User: The target is a bacterial BFN domain-containing protein, possibly just one domain of it, and the binder is a 94-residue minibinder.

Target: MNKVQVDILGLSVSPASNGAYALILKESDGVRRLPIVIGGPEAQAIANELEGIKAQRPMTHDLLRSVIEALGGHLREVVINNLKEGTFYASLVFEYTDQEIDSRPSDAIALAVRCGVPIFVSEEIMQEASFKPGDEELPDAAGEEAGEDGDEEEDELSMLKSSGETKEAEPQSASLTHRQRLEQELNQAINVEDYEKAARLRDELQRLTGE

Starting binder: SLGSFAVTIFMQNIAALIIFLLDRGEYDQEELERIFDDIREKLIKLGARERLKLGPAFDKDMQGYMQQYDDMRTALDARDYDRLMELAAKVAAQ

Backbone model:
Amino acid sequence: MNKVQVDILGLSVSPASNGAYALILKESDGVRRLPIVIGGPEAQAIANELEGIKAQRPMTHDLLRSVIEALGGHLREVVINNLKEGTFYASLVFEYTDQEIDSRPSDAIALAVRCGVPIFVSEEIMQEASFKPGDEELPDAAGEEAGEDGDEEEDELSMLKSSGETKEAEPQSASLTHRQRLEQELNQAINVEDYEKAARLRDELQRLTGE
Amino acid sequence: SLGSFAVTIFMQNIAALIIFLLDRGEYDQEELERIFDDIREKLIKLGARERLKLGPAFDKDMQGYMQQYDDMRTALDARDYDRLMELAAKVAAQ
Repeated sequence: MNKVQVDILGLSVSPASNGAYALILKESDGVRRLPIVIGGPEAQAIANELEGIKAQRPMTHDLLRSVIEALGGHLREVVINNLKEGTFYASLVFEYTDQEIDSRPSDAIALAVRCGVPIFVSEEIMQEASFKPGDEELPDAAGEEAGEDGDEEEDELSMLKSSGETKEAEPQSASLTHRQRLEQELNQAINVEDYEKAARLRDELQRLTGE
Repeated sequence: SLGSFAVTIFMQNIAALIIFLLDRGEYDQEELERIFDDIREKLIKLGARERLKLGPAFDKDMQGYMQQYDDMRTALDARDYDRLMELAAKVAAQ
């Protein structure tokens, strides 16, 4: 399977109005960017590790790393290798075994950054879902085209900015608003890949917004 | 209805990318235009694939997705980045 290594270009620190966060991956040796919408707890887990923030108690992905190590496992890499009906899938790849573990990309990446292992995306997925700001045809491949040697790497991750909607997390006392409840149910349906239920929830949310 | 989950999620992902790129301010107009060209190509291909699966009823939904793209592209062409950010945020929230 052809695959390319990616780096985390950035991660929004505030959710969109539907509660989702954006994770932007960038080709390590190229110009392509792959945007993936992920859940809040996983976005926070990724951000914490990238910023060196340590919780007082081990959080879920810290615990997962500790369990892997305690059982003698050695994570080698993670690979985003499937896209079904808009949902991305990943695999955890271990040293010294043929066994691969299915994972959401967000969990796989949260683990990869903690373990210090590379993140890959299959070439097939990059072709289908990535986007590029530059010309893909380089000068020596394109001949007389004005395609320059213009593959410019992003020089660093920016994890701290979102210019999307301002989101104020309201403490939920005894109940959630109807809209917030539907958003939570939609996220759950997406998590379990129940697309028929997700369709109904998305339709209902659209009626509530009047759009 | 929402039309297609695959296309809706695609639109949300591109909106997230657009918001991220505009917030960083690192890309010039020409680079953004190339990204938008690539988005359009992939949107059309994905829409055609979904049309085969969902049948002619999908055509109205696909027109809606293309209108979302066209509105954002018009804002980009006008260099109205505040409007582009507003439109992308709306797409991300759909």

Where does the binder sit?

Reply: All structures and outcomes here are computed predictions, not measurements. The binder's first helix lies across target strands bearing L9, I24 and P35, and reaches the loop at E85 and G86. Its second helix follows the target from E128 through the loop containing F131, K132 and P133. Each variant is compared with the parent sequence, the best design so far.

User: What is the expected affinity change for the I14F, I19V, Y27F variant?

Reply: None to speak of, so the parent sequence stays. Binder F14 meets target F131 as isoleucine does, and position 19 has no steady contact either way. Without its hydroxyl, binder residue 27 loses a hydrogen bond to target R33, along with its contacts with R33 and P133. Individual effects could be small or could cancel.

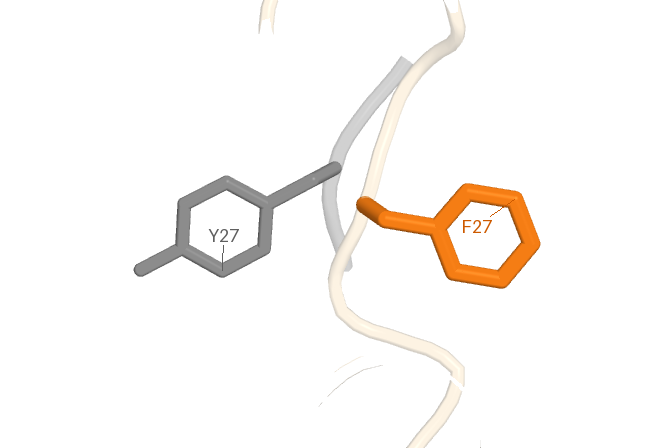
Y27F is shown with the old side chain gray and the new one orange; target residues, blue in close-ups, are too distant to appear. Dashes in these pictures mark polar contacts in a single prediction; some don't hold up in repeat predictions, and the text doesn't count them.

User: Is I14R a favourable change for binding?

Reply: No, it is predicted to be unfavourable. This first-helix position trades contact with target F131 for a hydrogen bond to the backbone of A129. The pose shifts, and binder F10 and F20 lose target F131 and L9, respectively. A charge probably suits these nonpolar surroundings poorly.

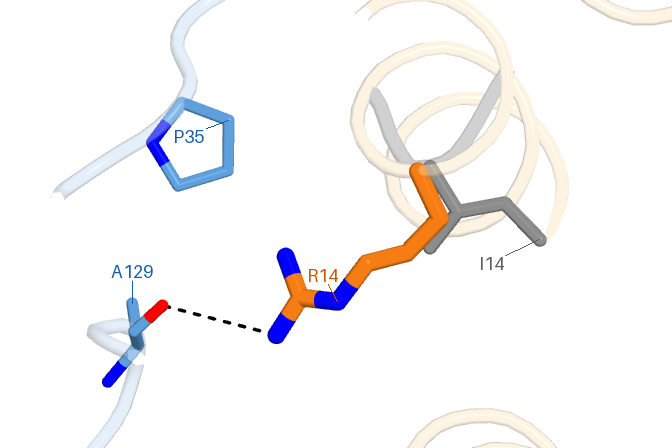
I14R is shown with target P35 and A129.

User: Tell me what I9K does to affinity.

Reply: It raises predicted affinity, and K9 enters the parent sequence. Both side chains rest against target G86, but the pose shifts so that binder I19, F20 and A93 gain contacts with target P15, S12 and A16, respectively. The benefit may come from that new seating.

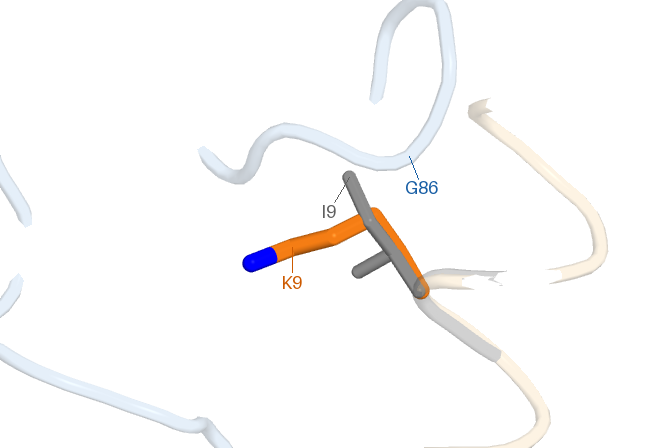
I9K is shown with target G86.

User: What change is expected from F20G, R34G and R49N together?

Reply: A large decrease in predicted affinity. Binder F20 covers target L9, G10, S12 and I24, while glycine only grazes the last two. In the second helix, G34 merely brushes the target loop, and N49 loses the salt bridge to target E128. The binder adopts a different pose, and no single replacement can be blamed.

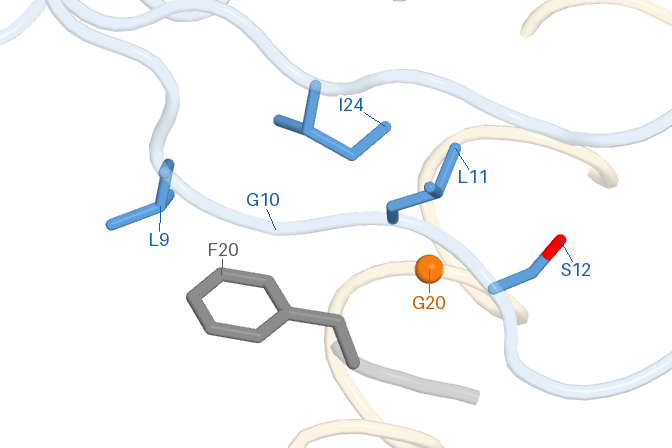
F20G is shown with target L9, G10, L11, S12 and I24.

User: Is combining K9R, F20R and A93L favourable?

Reply: No, it is predicted to be strongly unfavourable. The parent residues touch target G86, the strand patch around I24, and A16, but the variant cannot be placed reliably, so its contacts are unknown. Putting a charge on the largely nonpolar strand patch is one plausible cause.

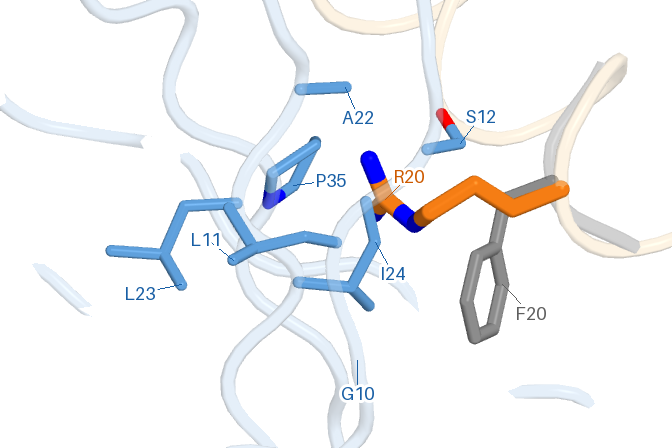
F20R is overlaid on the parent pose near target G10, S12, A22 and I24.

User: What does A48L do to affinity?

Reply: It leaves predicted affinity about unchanged, so A48 stays. The larger second-helix side chain keeps target Y195 and also reaches I190, but binder I19 and A93 lose target P15 and A16. The gain and losses may offset each other.

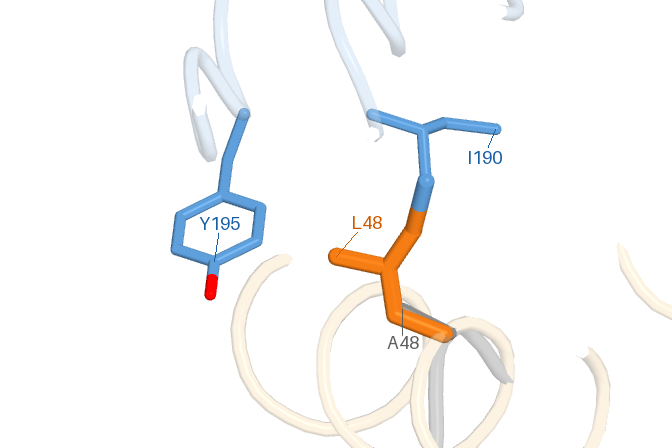
A48L is shown with target I190 and Y195.

User: What is the expected affinity change for R34N?

Reply: An increase, and N34 is carried forward. Arginine here touches only target G134. The shorter asparagine touches P133 too and hydrogen-bonds to its backbone, while binder K42 gains a hydrogen bond to the backbone of target Q127. A compact amide seems well suited to this loop's exposed backbone.

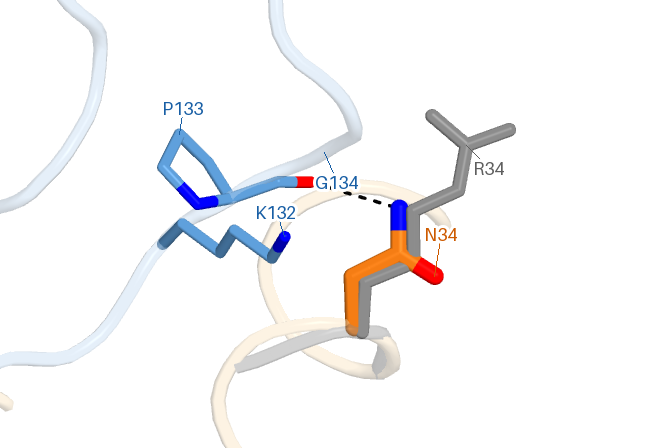
R34N is shown with target K132, P133 and G134.

User: Could you say whether R24V is favourable?

Reply: It is predicted to be neutral and is not kept. Binder R24, in the first helix, only skims target L9, and valine makes no steady contact. Binder K42 loses its bond to target Q127 without evident cost.

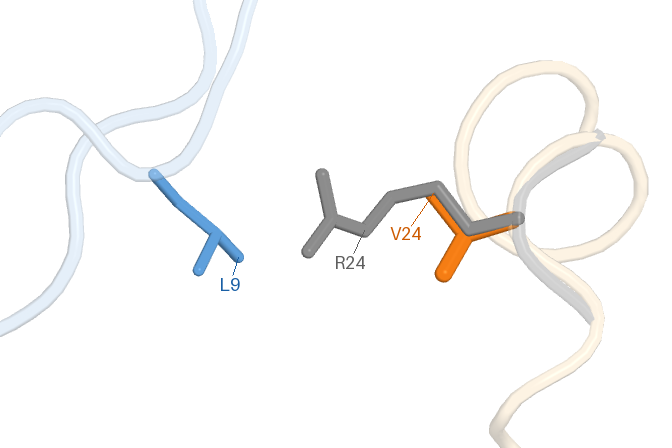
R24V is shown with target L9.

User: Tell me what I14Y does to affinity.

Reply: It lowers predicted affinity sharply. Tyrosine still meets target F131, although binder D38 loses that contact and binder F5 gains target E85. These changes hardly explain so large a drop. Since phenylalanine here is tolerated in a combined variant, the hydroxyl may be hard to accommodate.

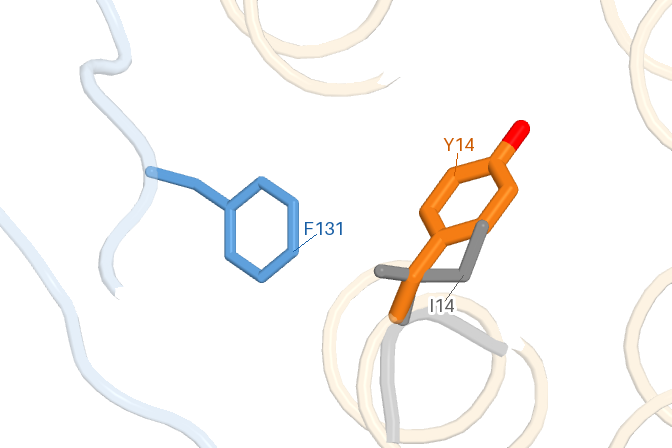
I14Y is shown with target F131.

User: What change is expected from F5E, Y27E and D38Y?

Reply: A large decrease in predicted affinity. Binder residue 5 leaves target R200 and brings a negative charge near target E85. Binder E27 loses target R33 and P133. Binder Y38 keeps target F131 but loses the hydrogen bond to the K132 backbone, and binder N34 lets go of target P133. Charge repulsion and a looser hold on the loop could both contribute.

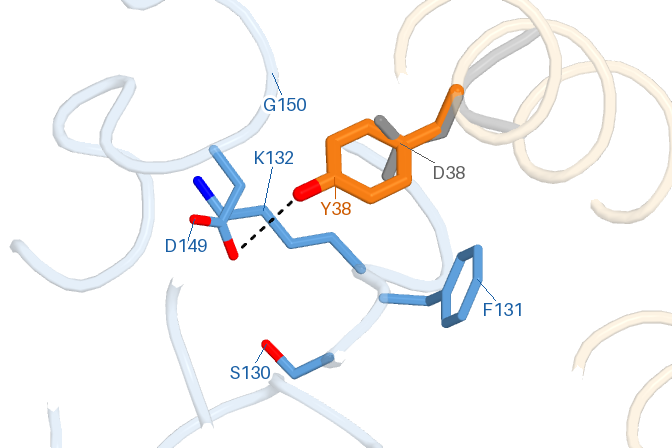
D38Y is shown with target S130, F131, K132, D149 and G150.

User: Is F10V favourable for binding?

Reply: No, the prediction is strongly unfavourable. Binder F10 lies against target F131, whereas valine makes no steady contact. A new hydrogen bond from binder K9 to target T87 does not compensate. This first-helix position probably needs the ring's reach and broad surface.

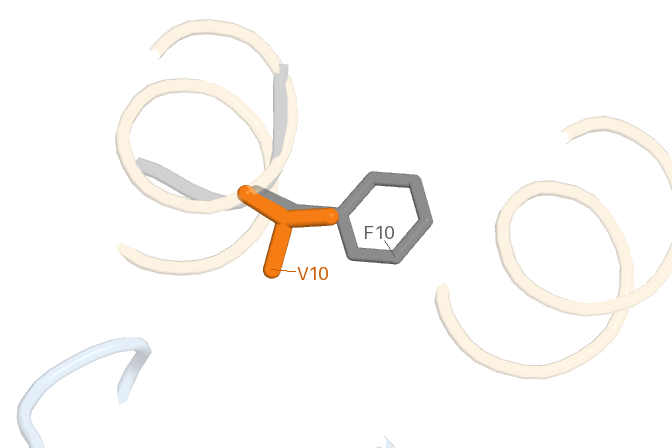
F10V is shown with no target residue near enough to draw.

User: What do N13Q, L17Y and Y27F together do to affinity?

Reply: They lower predicted affinity. Binder Q13 moves its hydrogen bond from the backbone of target V37 to that of P35 and also touches F88. Binder Y17 adds target R33 to leucine's contacts, while F27 loses R33 and P133. Binder N34 and D38 both lose their hydrogen bonds to the target loop, which may matter more than the added contacts.

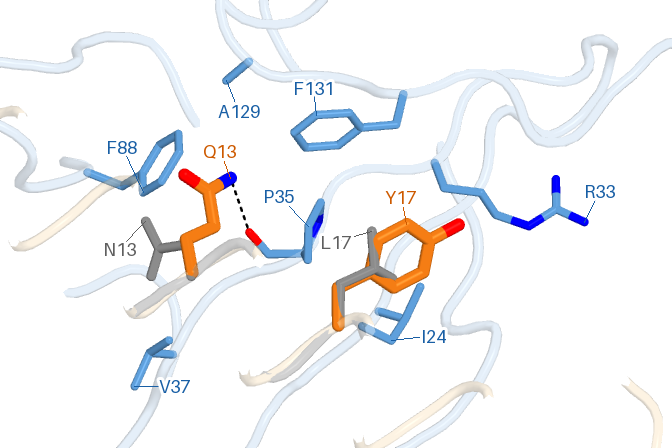
L17Y and N13Q are shown with target residues including R33, P35, V37 and F88.

User: What is the expected affinity change for Y27F alone?

Reply: An increase, so F27 joins the parent sequence. Tyrosine in this binder loop hydrogen-bonds to target R33 and touches P133, while phenylalanine has no steady contact in the shifted pose. The contacts do not explain the gain, but that hydrogen bond appears dispensable.

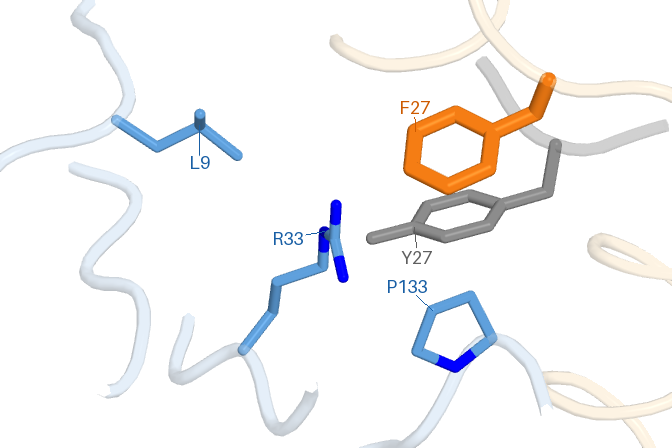
Y27F is shown with target L9, R33 and P133.

User: Is the L17Y, I19Q, I39M variant favourable?

Reply: It is predicted to be neither favourable nor harmful, and the parent sequence stays. Binder Y17 gains target R33 but loses F131, Q19 loses target P15, and M39 only brushes F131, which isoleucine contacts more fully. Why these losses cost so little is unclear.

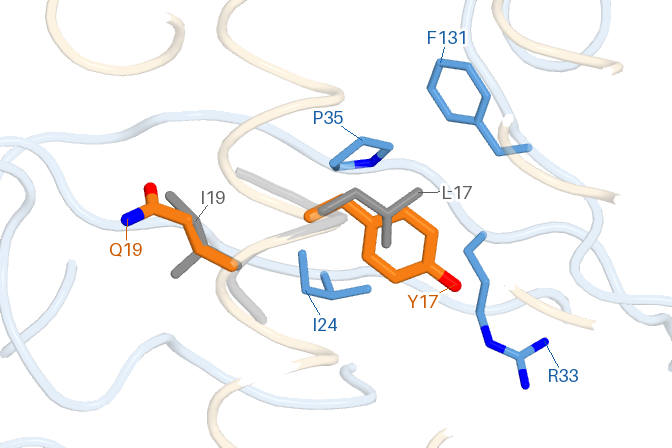
L17Y and I19Q are shown with target I24, R33, P35 and F131.

User: Tell me what I19V does to affinity.

Reply: It leaves modelled affinity about the same and is not adopted. The smaller branched side chain still reaches target P15, which binder A92 now touches too. Isoleucine's extra carbon seems to matter little.

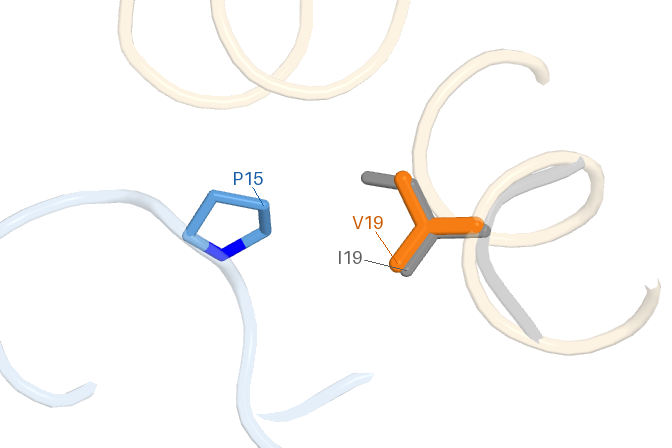
I19V is shown with target P15.

User: What change is expected from L17Y alone?

Reply: A decrease in predicted affinity. Tyrosine keeps target I24, P35 and F131 and adds R33, but binder N13 and N34 lose close contact with target P35 and P133, and binder K42 loses its bond to Q127. The bulkier ring may displace its neighbours. The neutral result alongside I19Q and I39M suggests that this cost depends on the surrounding residues.

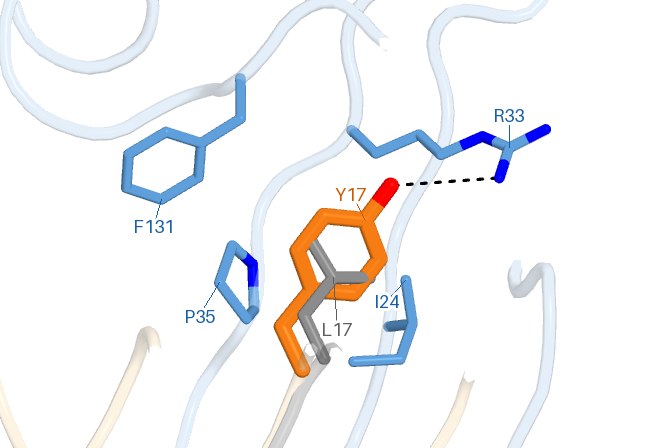
L17Y is shown with target I24, R33, P35 and F131.

User: Are I14L, D28T and I39A favourable together?

Reply: Yes, they are predicted to be favourable, and all are kept. Binder L14 and A39 still touch target F131, and loop position 28 has no steady contact either way. Binder I35 gains target F131 and L17 gains R33, while binder D38 loses F131, and N13 and K42 lose hydrogen bonds to target V37 and Q127. The helices may fit better around F131, but no single replacement can be credited.

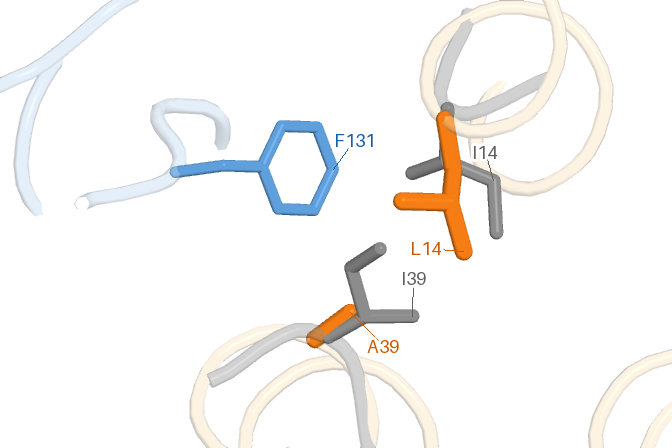
I14L and I39A are shown with target F131.

User: What does K9R alone do to affinity?

Reply: It leaves predicted affinity essentially unchanged, so K9 stays. Both long, positive side chains lie against target G86. This suggests that the earlier drop with K9R, F20R and A93L owes more to the other two replacements, though the parent sequence differs.

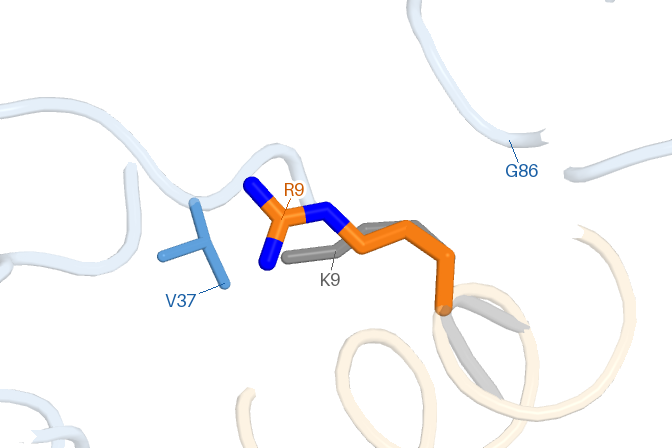
K9R is shown with target V37 and G86.

User: Which design is best overall?

Reply: The one carrying I9K, I14L, Y27F, D28T, R34N and I39A. It is predicted to bind far better than the start, with a confidently modelled interface.

Its sequence is: SLGSFAVTKFMQNLAALIIFLLDRGEFTQEELENIFDDAREKLIKLGARERLKLGPAFDKDMQGYMQQYDDMRTALDARDYDRLMELAAKVAAQ

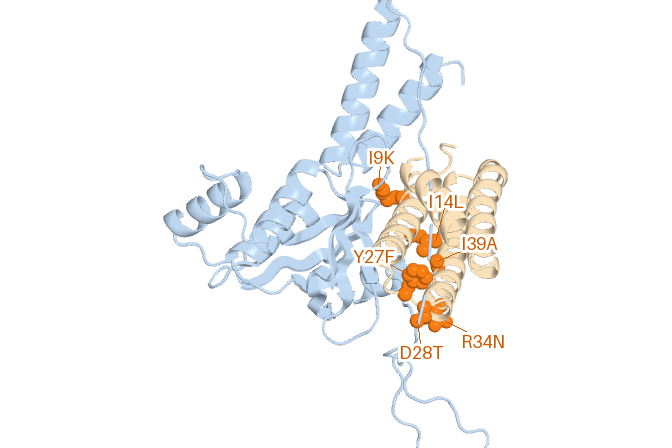
The final complex shows the target in pale blue and the binder in pale orange, with side chains that differ from the start as orange spheres.

User: What does this target want from a binder?

Reply: The predictions favour a nonpolar cradle for target F131, formed by binder F10, L14, L17, I35 and A39, with a ring at 10 and aliphatic side chains around it. Binder F20 covers the strand patch at target L9 and I24, and binder R49 pairs with target E128, though both are replaced only in combinations. Along the target loop, the predictions favour short polar side chains, binder N34 and D38, that hydrogen-bond to the backbone. They also favour lysine or arginine at binder position 9 and phenylalanine over tyrosine at 27, while 19, 24 and 48 tolerate the replacements tried.

They disfavour shrinking binder F10 to valine, arginine or tyrosine at 14, and tyrosine alone at 17. On the weaker evidence of combined replacements, they also argue against removing the ring at binder position 20 or adding negative charge beside target E85.